The target was a SnoaL-like domain-containing protein from Pseudomonadota.

Target sequence: MFRDRALESPMSNPAIAIPNLLYRYAQHIDAGEFTEAATLFQFGHIRLGPNQILTEPKDIEAMWRSMVRTYSDGTCRTRHLITNPIIELSEDESEASVSSSWTVIQQTESFPLAVVASGRYQDTVFLHQQRWWFREKAYLGIDLIGDMSADLVSRGAG

Starting minibinder: MSEKVKELKESLKQEILEQFPGVTDADAQKLVDMAAGDLDEEERAELVAKYPDAVQKARVSLFVR

Computed backbone of the complex, before any changes:
Amino acid sequence: MFRDRALESPMSNPAIAIPNLLYRYAQHIDAGEFTEAATLFQFGHIRLGPNQILTEPKDIEAMWRSMVRTYSDGTCRTRHLITNPIIELSEDESEASVSSSWTVIQQTESFPLAVVASGRYQDTVFLHQQRWWFREKAYLGIDLIGDMSADLVSRGAG
Amino acid sequence: MSEKVKELKESLKQEILEQFPGVTDADAQKLVDMAAGDLDEEERAELVAKYPDAVQKARVSLFVR
């Protein structure tokens, strides 16, 4: 019985909305929009390890600003390629687990386009007030190391 | 600076000191600074030449995105 309501409410379609949440995260990080990225976690947290979580958006934002390089245009000059999301939706469609791969590519004035690294995310996401939010994003580390040498150049190098 | 970010950086410093006993406390601090993009090019080149494995550990550990 999904006649008109399902077709008229794409925000409620988890098969679209959940991947879009992952993609908004990636776009915000690549653009250096760390405040916007942190807002996606206002009801959840980022997990860095078994005993290491950041819950407050201000701490999450501070982490990225300290550890993710931005260039003179304000961006990271990267593309996070989020691939192969496997979504396991709860019976009431209010929560989901998502396992996905990430690959970061980058090009700067000093470095030709290269794969920087690749790894995995394990996410828990949930529906609240007709929007999907991260409950948890777990950074599972780097699985494949590429050319990470751009991070070794001092900040502010144009 | 967020106190949580300071804690993360200190945790990395201690991991470096534990895993690489030839690294001094001062150089472990520089490795953390390097991985966060806060070290000048001359000092960075010295660390890469002196501690290639510790440099790799620091780069991987702070790749949080």

Nothing here was measured in a lab: the structures were computed, and each effect was judged by a score for the predicted interface.

## Round 1: E41Q and R65V

The binder swaps E41Q and R65V were together inferior by the score to the starting design, the first parent. The binder's terminal Arg65 had made backbone hydrogen bonds to the target's Tyr25, His80 and Tyr121, plus a bond to the target's Met67 backbone. Valine kept only the tyrosine bonds, though it added packing on the target's Ile29. In helix 3, Gln41 lost a marginal contact. The thinner terminal bonding was a plausible cost.

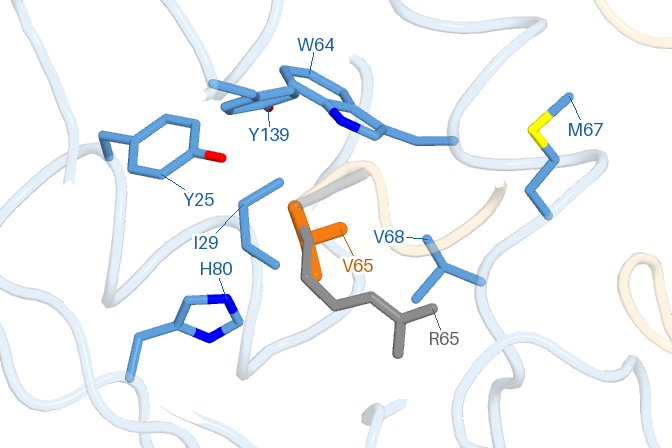
R65V is shown near the target's Tyr25, Ile29 and His80, with the old side chain gray, the new one orange and target residues blue. Here and below, any dashes link polar atoms that lie close in one sampled model; the text counts only contacts that most of the models share.

## Round 2: L39D and F63W

With L39D and F63W, the design was inferior by the score. The binder's Phe63, in its tail, had nestled among the target's Trp102, Val104, Val116, Ala117, Ile142 and Met148. Tryptophan kept this greasy setting but missed Ala117, perhaps because its larger ring fitted less neatly. Binder loop position 39 had no lasting target contact either way, but could have contributed indirectly.

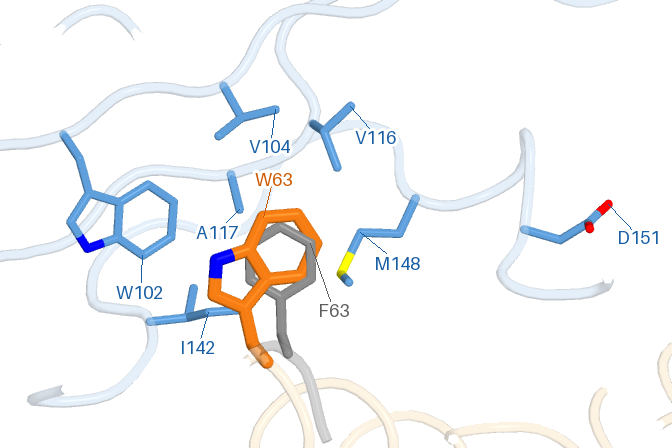
F63W is shown among the target's Trp102, Val104, Val116, Ala117, Ile142 and Met148.

## Round 3: L8D and V48T

The score rated L8D with V48T far inferior, and the binder could no longer be placed reliably. Its Leu8, in helix 1, had rested against the target's Leu48, Gln52, Leu54 and Met67, while its Val48 only grazed the target's Leu152. Burying a charged aspartate in a mostly oily patch is costly, making L8D the likelier culprit.

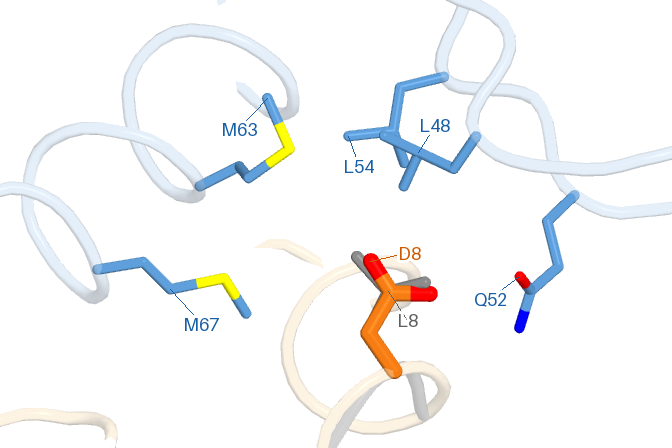
L8D, laid onto the parent's pose, is shown with the target's Leu48, Gln52, Leu54 and Met67.

## Round 4: G37P and R59I

G37P and R59I produced a design far inferior by the score, with no dependable pose. The binder's Arg59, in helix 4, had lain against the target's Met148 and Leu152 and hydrogen-bonded to the Met148 backbone, which an isoleucine side chain cannot do. Proline could also have strained the binder's loop at Gly37, which had only skimmed the target.

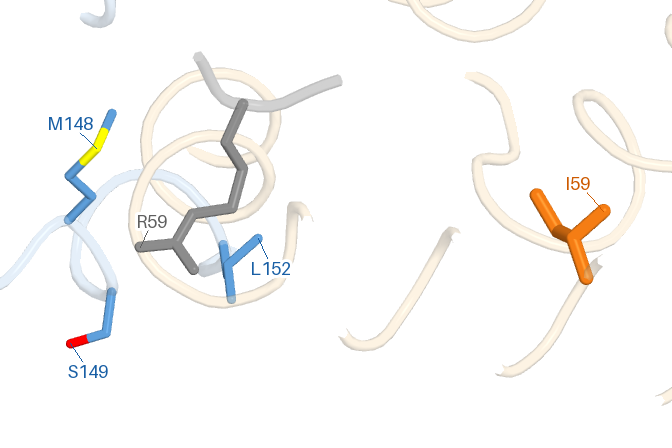
R59I, laid onto the parent's pose, is shown beside the target's Met148 and Leu152.

## Round 5: R44V and Q56Y

Combining R44V and Q56Y was far inferior by the score. From helix 3, the binder's Arg44 had packed against the target's Leu152 and bonded to its backbone; the short valine hardly reached it. The binder's Tyr56 improved on glutamine's faint contact with the target's Ile145, and its Arg65 gained a salt bridge to the target's Asp151. These gains apparently could not replace the long arginine at 44.

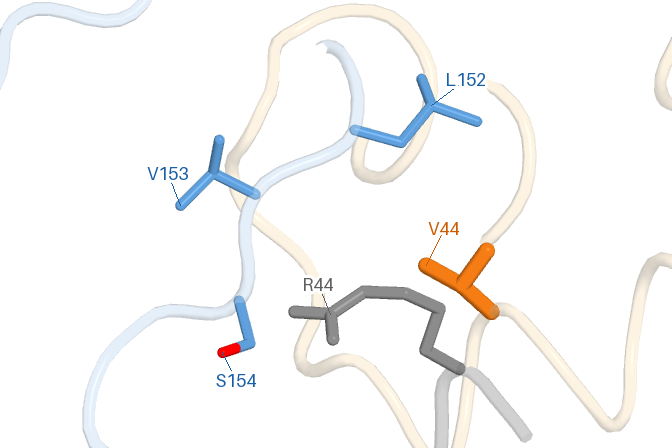
R44V is shown beside the target's Leu152, Val153 and Ser154.

## Round 6: R44Y and R65W

By the score, R44Y with R65W was inferior. The binder's Tyr44 still leaned on the target's Leu152, but without the hydrogen bond. Its Trp65 kept the three backbone bonds and spread onto the target's Ile29, Cys76 and Thr78, while losing the bond to the target's Met67. Both rings offered packing but gave up an arginine's hydrogen bond, seemingly a poor trade.

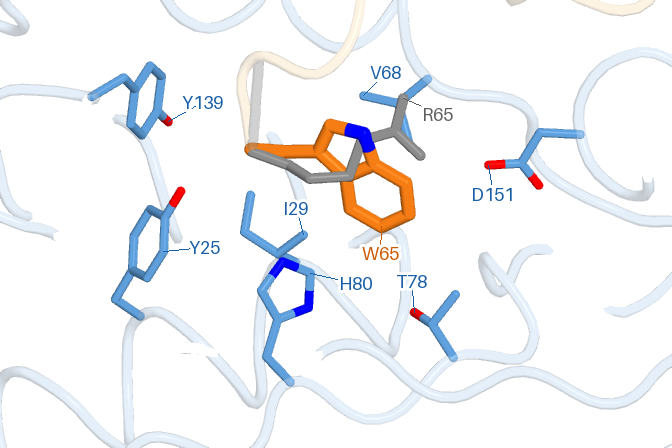
R65W is shown with the target's Tyr25, Ile29, Val68, Thr78 and His80.

## Round 7: V55A

V55A alone was about level by the score, so the parent stayed. Neither valine nor alanine at this helix 4 position held a contact with the target, which probably explained why trimming the side chain mattered little.

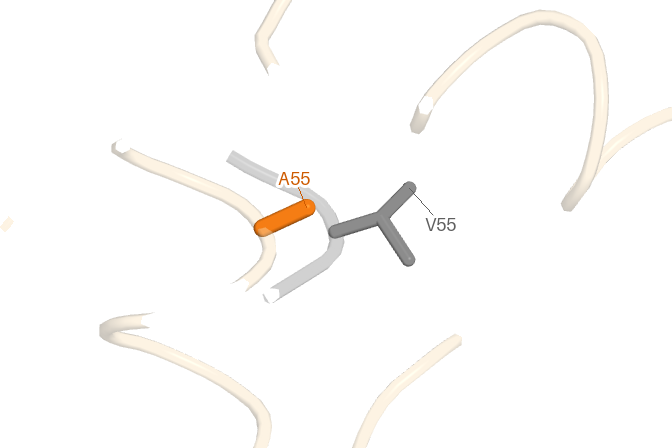
V55A is shown with no target residue close enough to be drawn.

## Round 8: F63V and R65K

F63V and R65K left the design far inferior by the score, and its placement became uncertain. Valine was probably too small to fill the target pocket that had held the binder's Phe63, and lysine offered fewer hydrogen-bond donors than its Arg65. With both tail residues changed, their effects could not be separated.

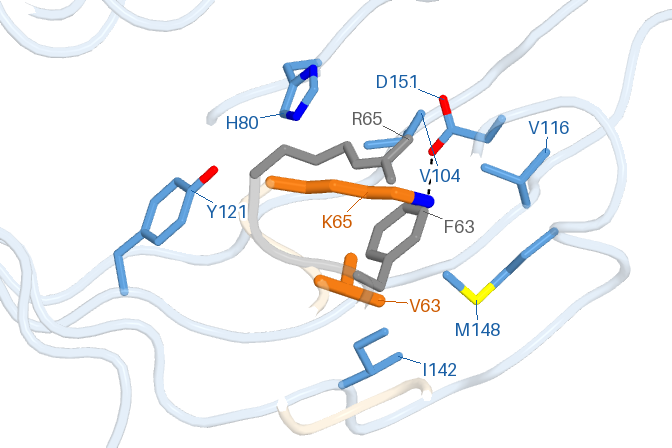
R65K and F63V are shown with the target's His80, Val104, Val116, Tyr121, Ile142 and Met148.

## Round 9: Q56Y and R59Q

The pair Q56Y and R59Q proved inferior by the score. The binder's Tyr56 again settled against the target's Ile145. However, its Gln59 lost arginine's packing and hydrogen bond at the target's Met148 and only brushed the target's Leu152. Polarity alone seemed insufficient at 59 without arginine's reach.

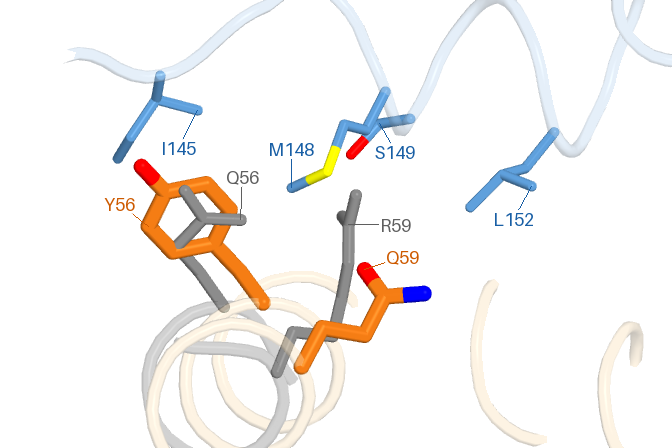
R59Q and Q56Y are shown near the target's Ile145, Met148 and Leu152.

## Round 10: L62Q

L62Q was superior by the score and became the new parent. At the end of the binder's helix 4, glutamine packed against the target's Met67 just as leucine had. Elsewhere, the binder's Lys9 gained packing on the target's Ser66 and a bond to its backbone, and the binder's Ala35 met Met67. The gain belonged to this one swap, perhaps because it let neighboring parts of the binder settle closer.

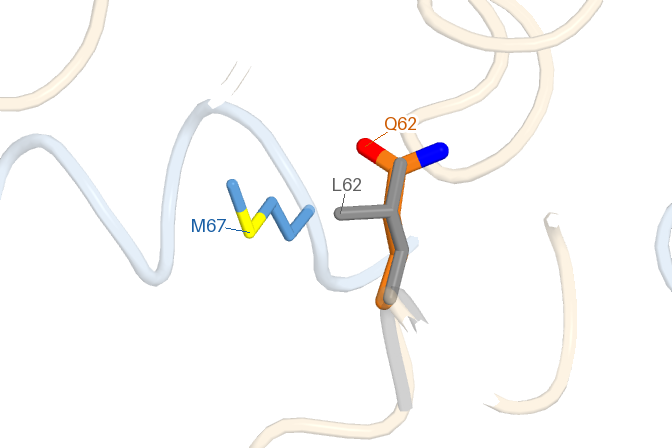
L62Q is shown against the target's Met67.

## Round 11: D40S and E41P

Adding D40S and E41P gave a design superior by the score, and both were carried forward. The binder's Pro41 packed on the target's Ser154, which glutamate had only grazed; position 40 stayed off the interface. The binder's Val60 also gained the target's Met148, although a few other contacts lapsed. Serine followed by proline often starts a helix well, so the pair may have steadied helix 3.

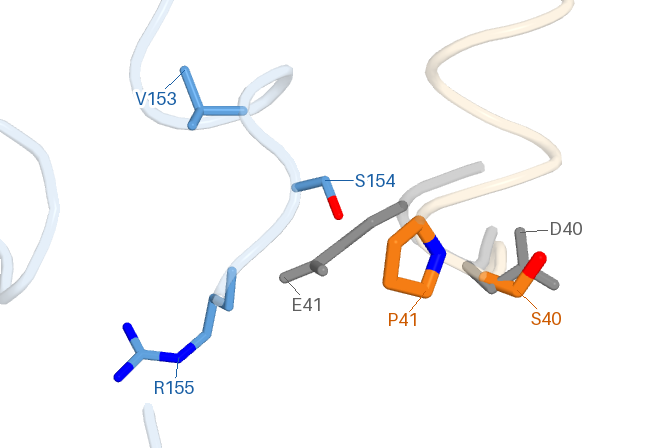
E41P and D40S are shown near the target's Val153, Ser154 and Arg155.

## Round 12: S2E and V5Y

S2E with V5Y came out far inferior by the score, and no trustworthy pose emerged. The binder's Ser2 had hydrogen-bonded to the target's Asp59, where glutamate would bring two negative charges together. Its Val5, in helix 1, had fitted against the target's Ala62 and Met63, where tyrosine might be too bulky. Either could have unseated the binder.

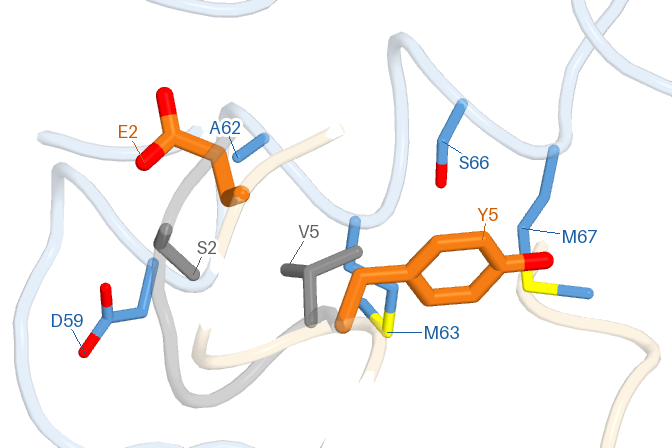
V5Y and S2E are shown with the target's Asp59, Ala62 and Met63.

## Round 13: R44W and V55L

The score placed R44W with V55L far inferior to the parent. The binder's Arg44 and, by now, Val55 had both rested on the target's Leu152; neither larger replacement held a target contact. The pose shifted, and the binder's Ser2 lost the target's Asp59. Removing Arg44 relieved a like-charge approach to the target's Arg69, but the added bulk apparently fitted badly.

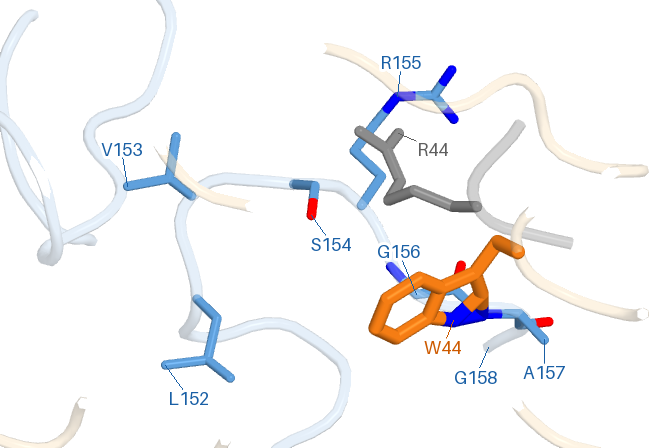
R44W is shown near the target's Leu152, Val153, Ser154 and Arg155.

## Round 14: R65N

On its own, R65N was inferior by the score. The binder's Asn65 kept all three backbone bonds, and added packing on the target's Ile29 and another bond to its His80. It lost arginine's bond to the target's Met67 backbone, and the binder's Arg59 slipped off the target's Leu152. Here the terminal side chain itself mattered, possibly through arginine's long reach and forked polar tip.

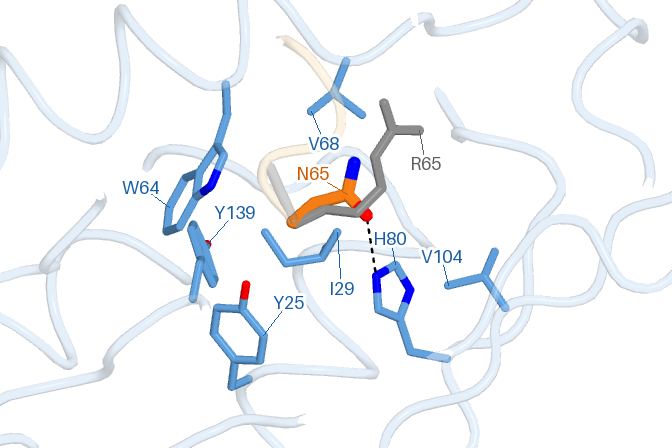
R65N is shown with the target's Tyr25, Ile29, Val68 and His80.

## Round 15: M34E and V60L

Together, M34E and V60L were far inferior by the score and left the pose unresolved. The binder's Val60, in helix 4, had sat against the target's Ile142 and Met148, a spot that the longer leucine may have crowded. Its Met34, in helix 2, had scarcely met the target's Leu152, but a charge there could have disturbed the binder's own packing.

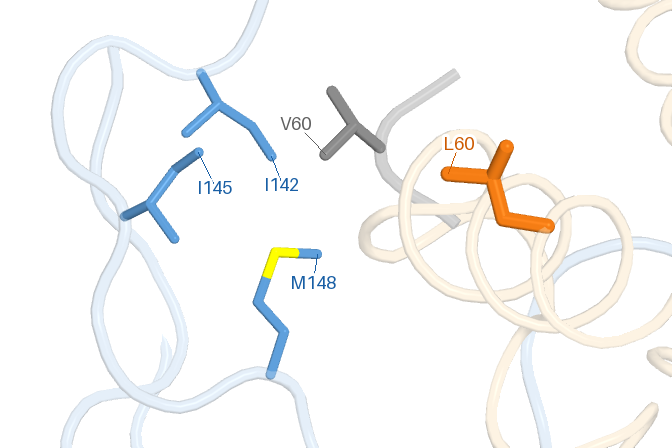
V60L, laid onto the parent's pose, is shown with the target's Ile142, Ile145 and Met148.

## Round 16: G37S and R65K

G37S with R65K was far inferior by the score. The binder's Lys65 retained the backbone bonds and formed a salt bridge with the target's Asp151, but lost the bond to the target's Met67. Its Ser37 gave up glycine's slight contact with the target's Arg69. The contacts did not explain so large a drop, though the binder's loop may have needed glycine's flexibility.

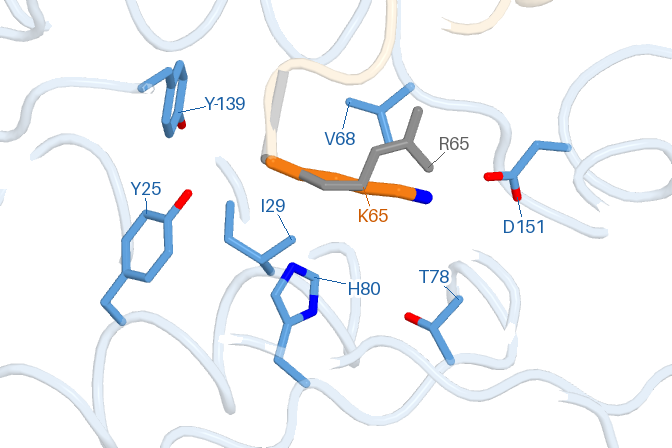
R65K is shown with the target's Tyr25, Ile29, His80 and Asp151.

## Round 17: A36D and V64M

The score could hardly tell A36D with V64M from the parent, which was retained. In the binder's tail, Met64 kept valine's packing on the target's Leu48, Met63 and Tyr139, lost its Met67 and gained a backbone bond to its Trp64. In helix 2, Asp36 only brushed the target's Ser66, where alanine had packed. Gains and losses may simply have balanced.

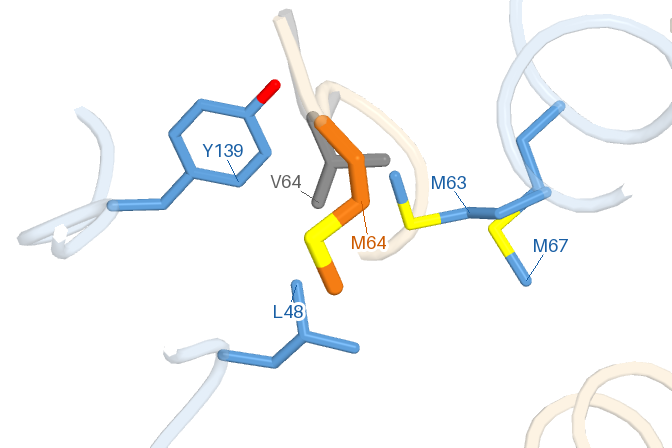
V64M is shown among the target's Leu48, Met63, Met67 and Tyr139.

## Round 18: F20Y and V55A

F20Y and V55A were superior by the score, and this design became the parent. Binder loop position 20 stayed clear of the target, and Ala55 loosened valine's contact with the target's Leu152. Meanwhile, the binder's Ala35 and Arg44 gained packing on the target's Arg69, and Arg44 bonded to the Leu152 backbone, while some other packing was lost. The benefit looked indirect. V55A had been neutral earlier, but on a different parent, so neither swap could be credited alone.

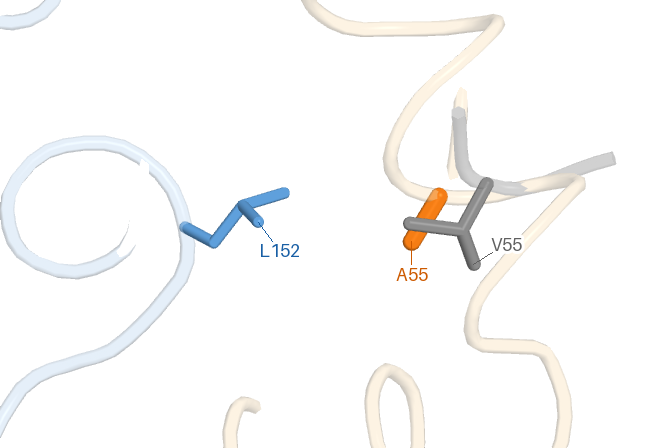
V55A is shown beside the target's Leu152.

## Round 19: L8F and R59K

With L8F and R59K, the result was inferior by the score. The binder's Phe8 kept leucine's contacts with the target's Leu48 and Met67 but missed its Gln52. In this parent, the binder's Arg59 had bonded to the target's Met67 backbone, formed a salt bridge with its Asp151 and packed on its Leu152. Lysine merely lay against the target's Met148, suggesting that positive charge alone could not do arginine's job.

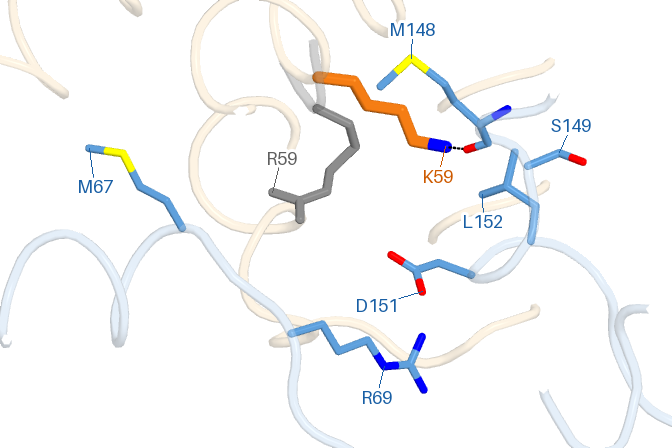
R59K is shown with the target's Met67, Met148, Asp151 and Leu152.

## The final design and the target's preferences

The best design came from round 18 and carried F20Y, D40S, E41P, V55A and L62Q. It was far superior by the score to the start, with a confidently predicted interface.

Final sequence: MSEKVKELKESLKQEILEQYPGVTDADAQKLVDMAAGDLSPEERAELVAKYPDAAQKARVSQFVR

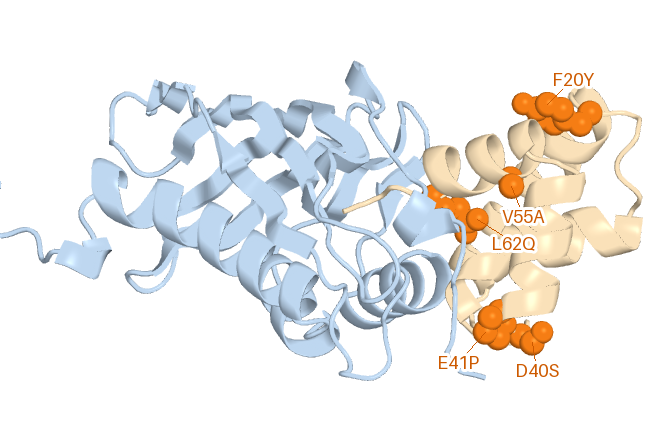
The final complex is shown with the target pale blue, the binder pale orange and side chains that differ from the start as orange spheres.

The predictions favored a binder tail with Phe63 in the target's hydrophobic pocket around Trp102, Val104 and Ile142, supported by a compact Val60. Binder position 64 suited a nonpolar side chain, with methionine apparently tolerated. At 65, arginine was preferred to every alternative tried, although only asparagine was tested alone.

Along the target's Asp151 and Leu152, the predictions favored arginines at binder positions 44 and 59, long enough to pack and hydrogen-bond at once. At the binder's other end, they favored a small hydrogen-bonding Ser2 facing the target's Asp59, and modestly sized Val5 and Leu8 against the target's nonpolar surface. Improvements came around these anchors: glutamine at 62, serine and proline at 40 and 41, and Tyr20 together with Ala55.

Mostly on the evidence of paired swaps, the predictions argued against acids at binder positions 2, 8 and 34, extra bulk at 5, 8 and 60, resizing Phe63, and replacing Gly37 or any of the three interface arginines.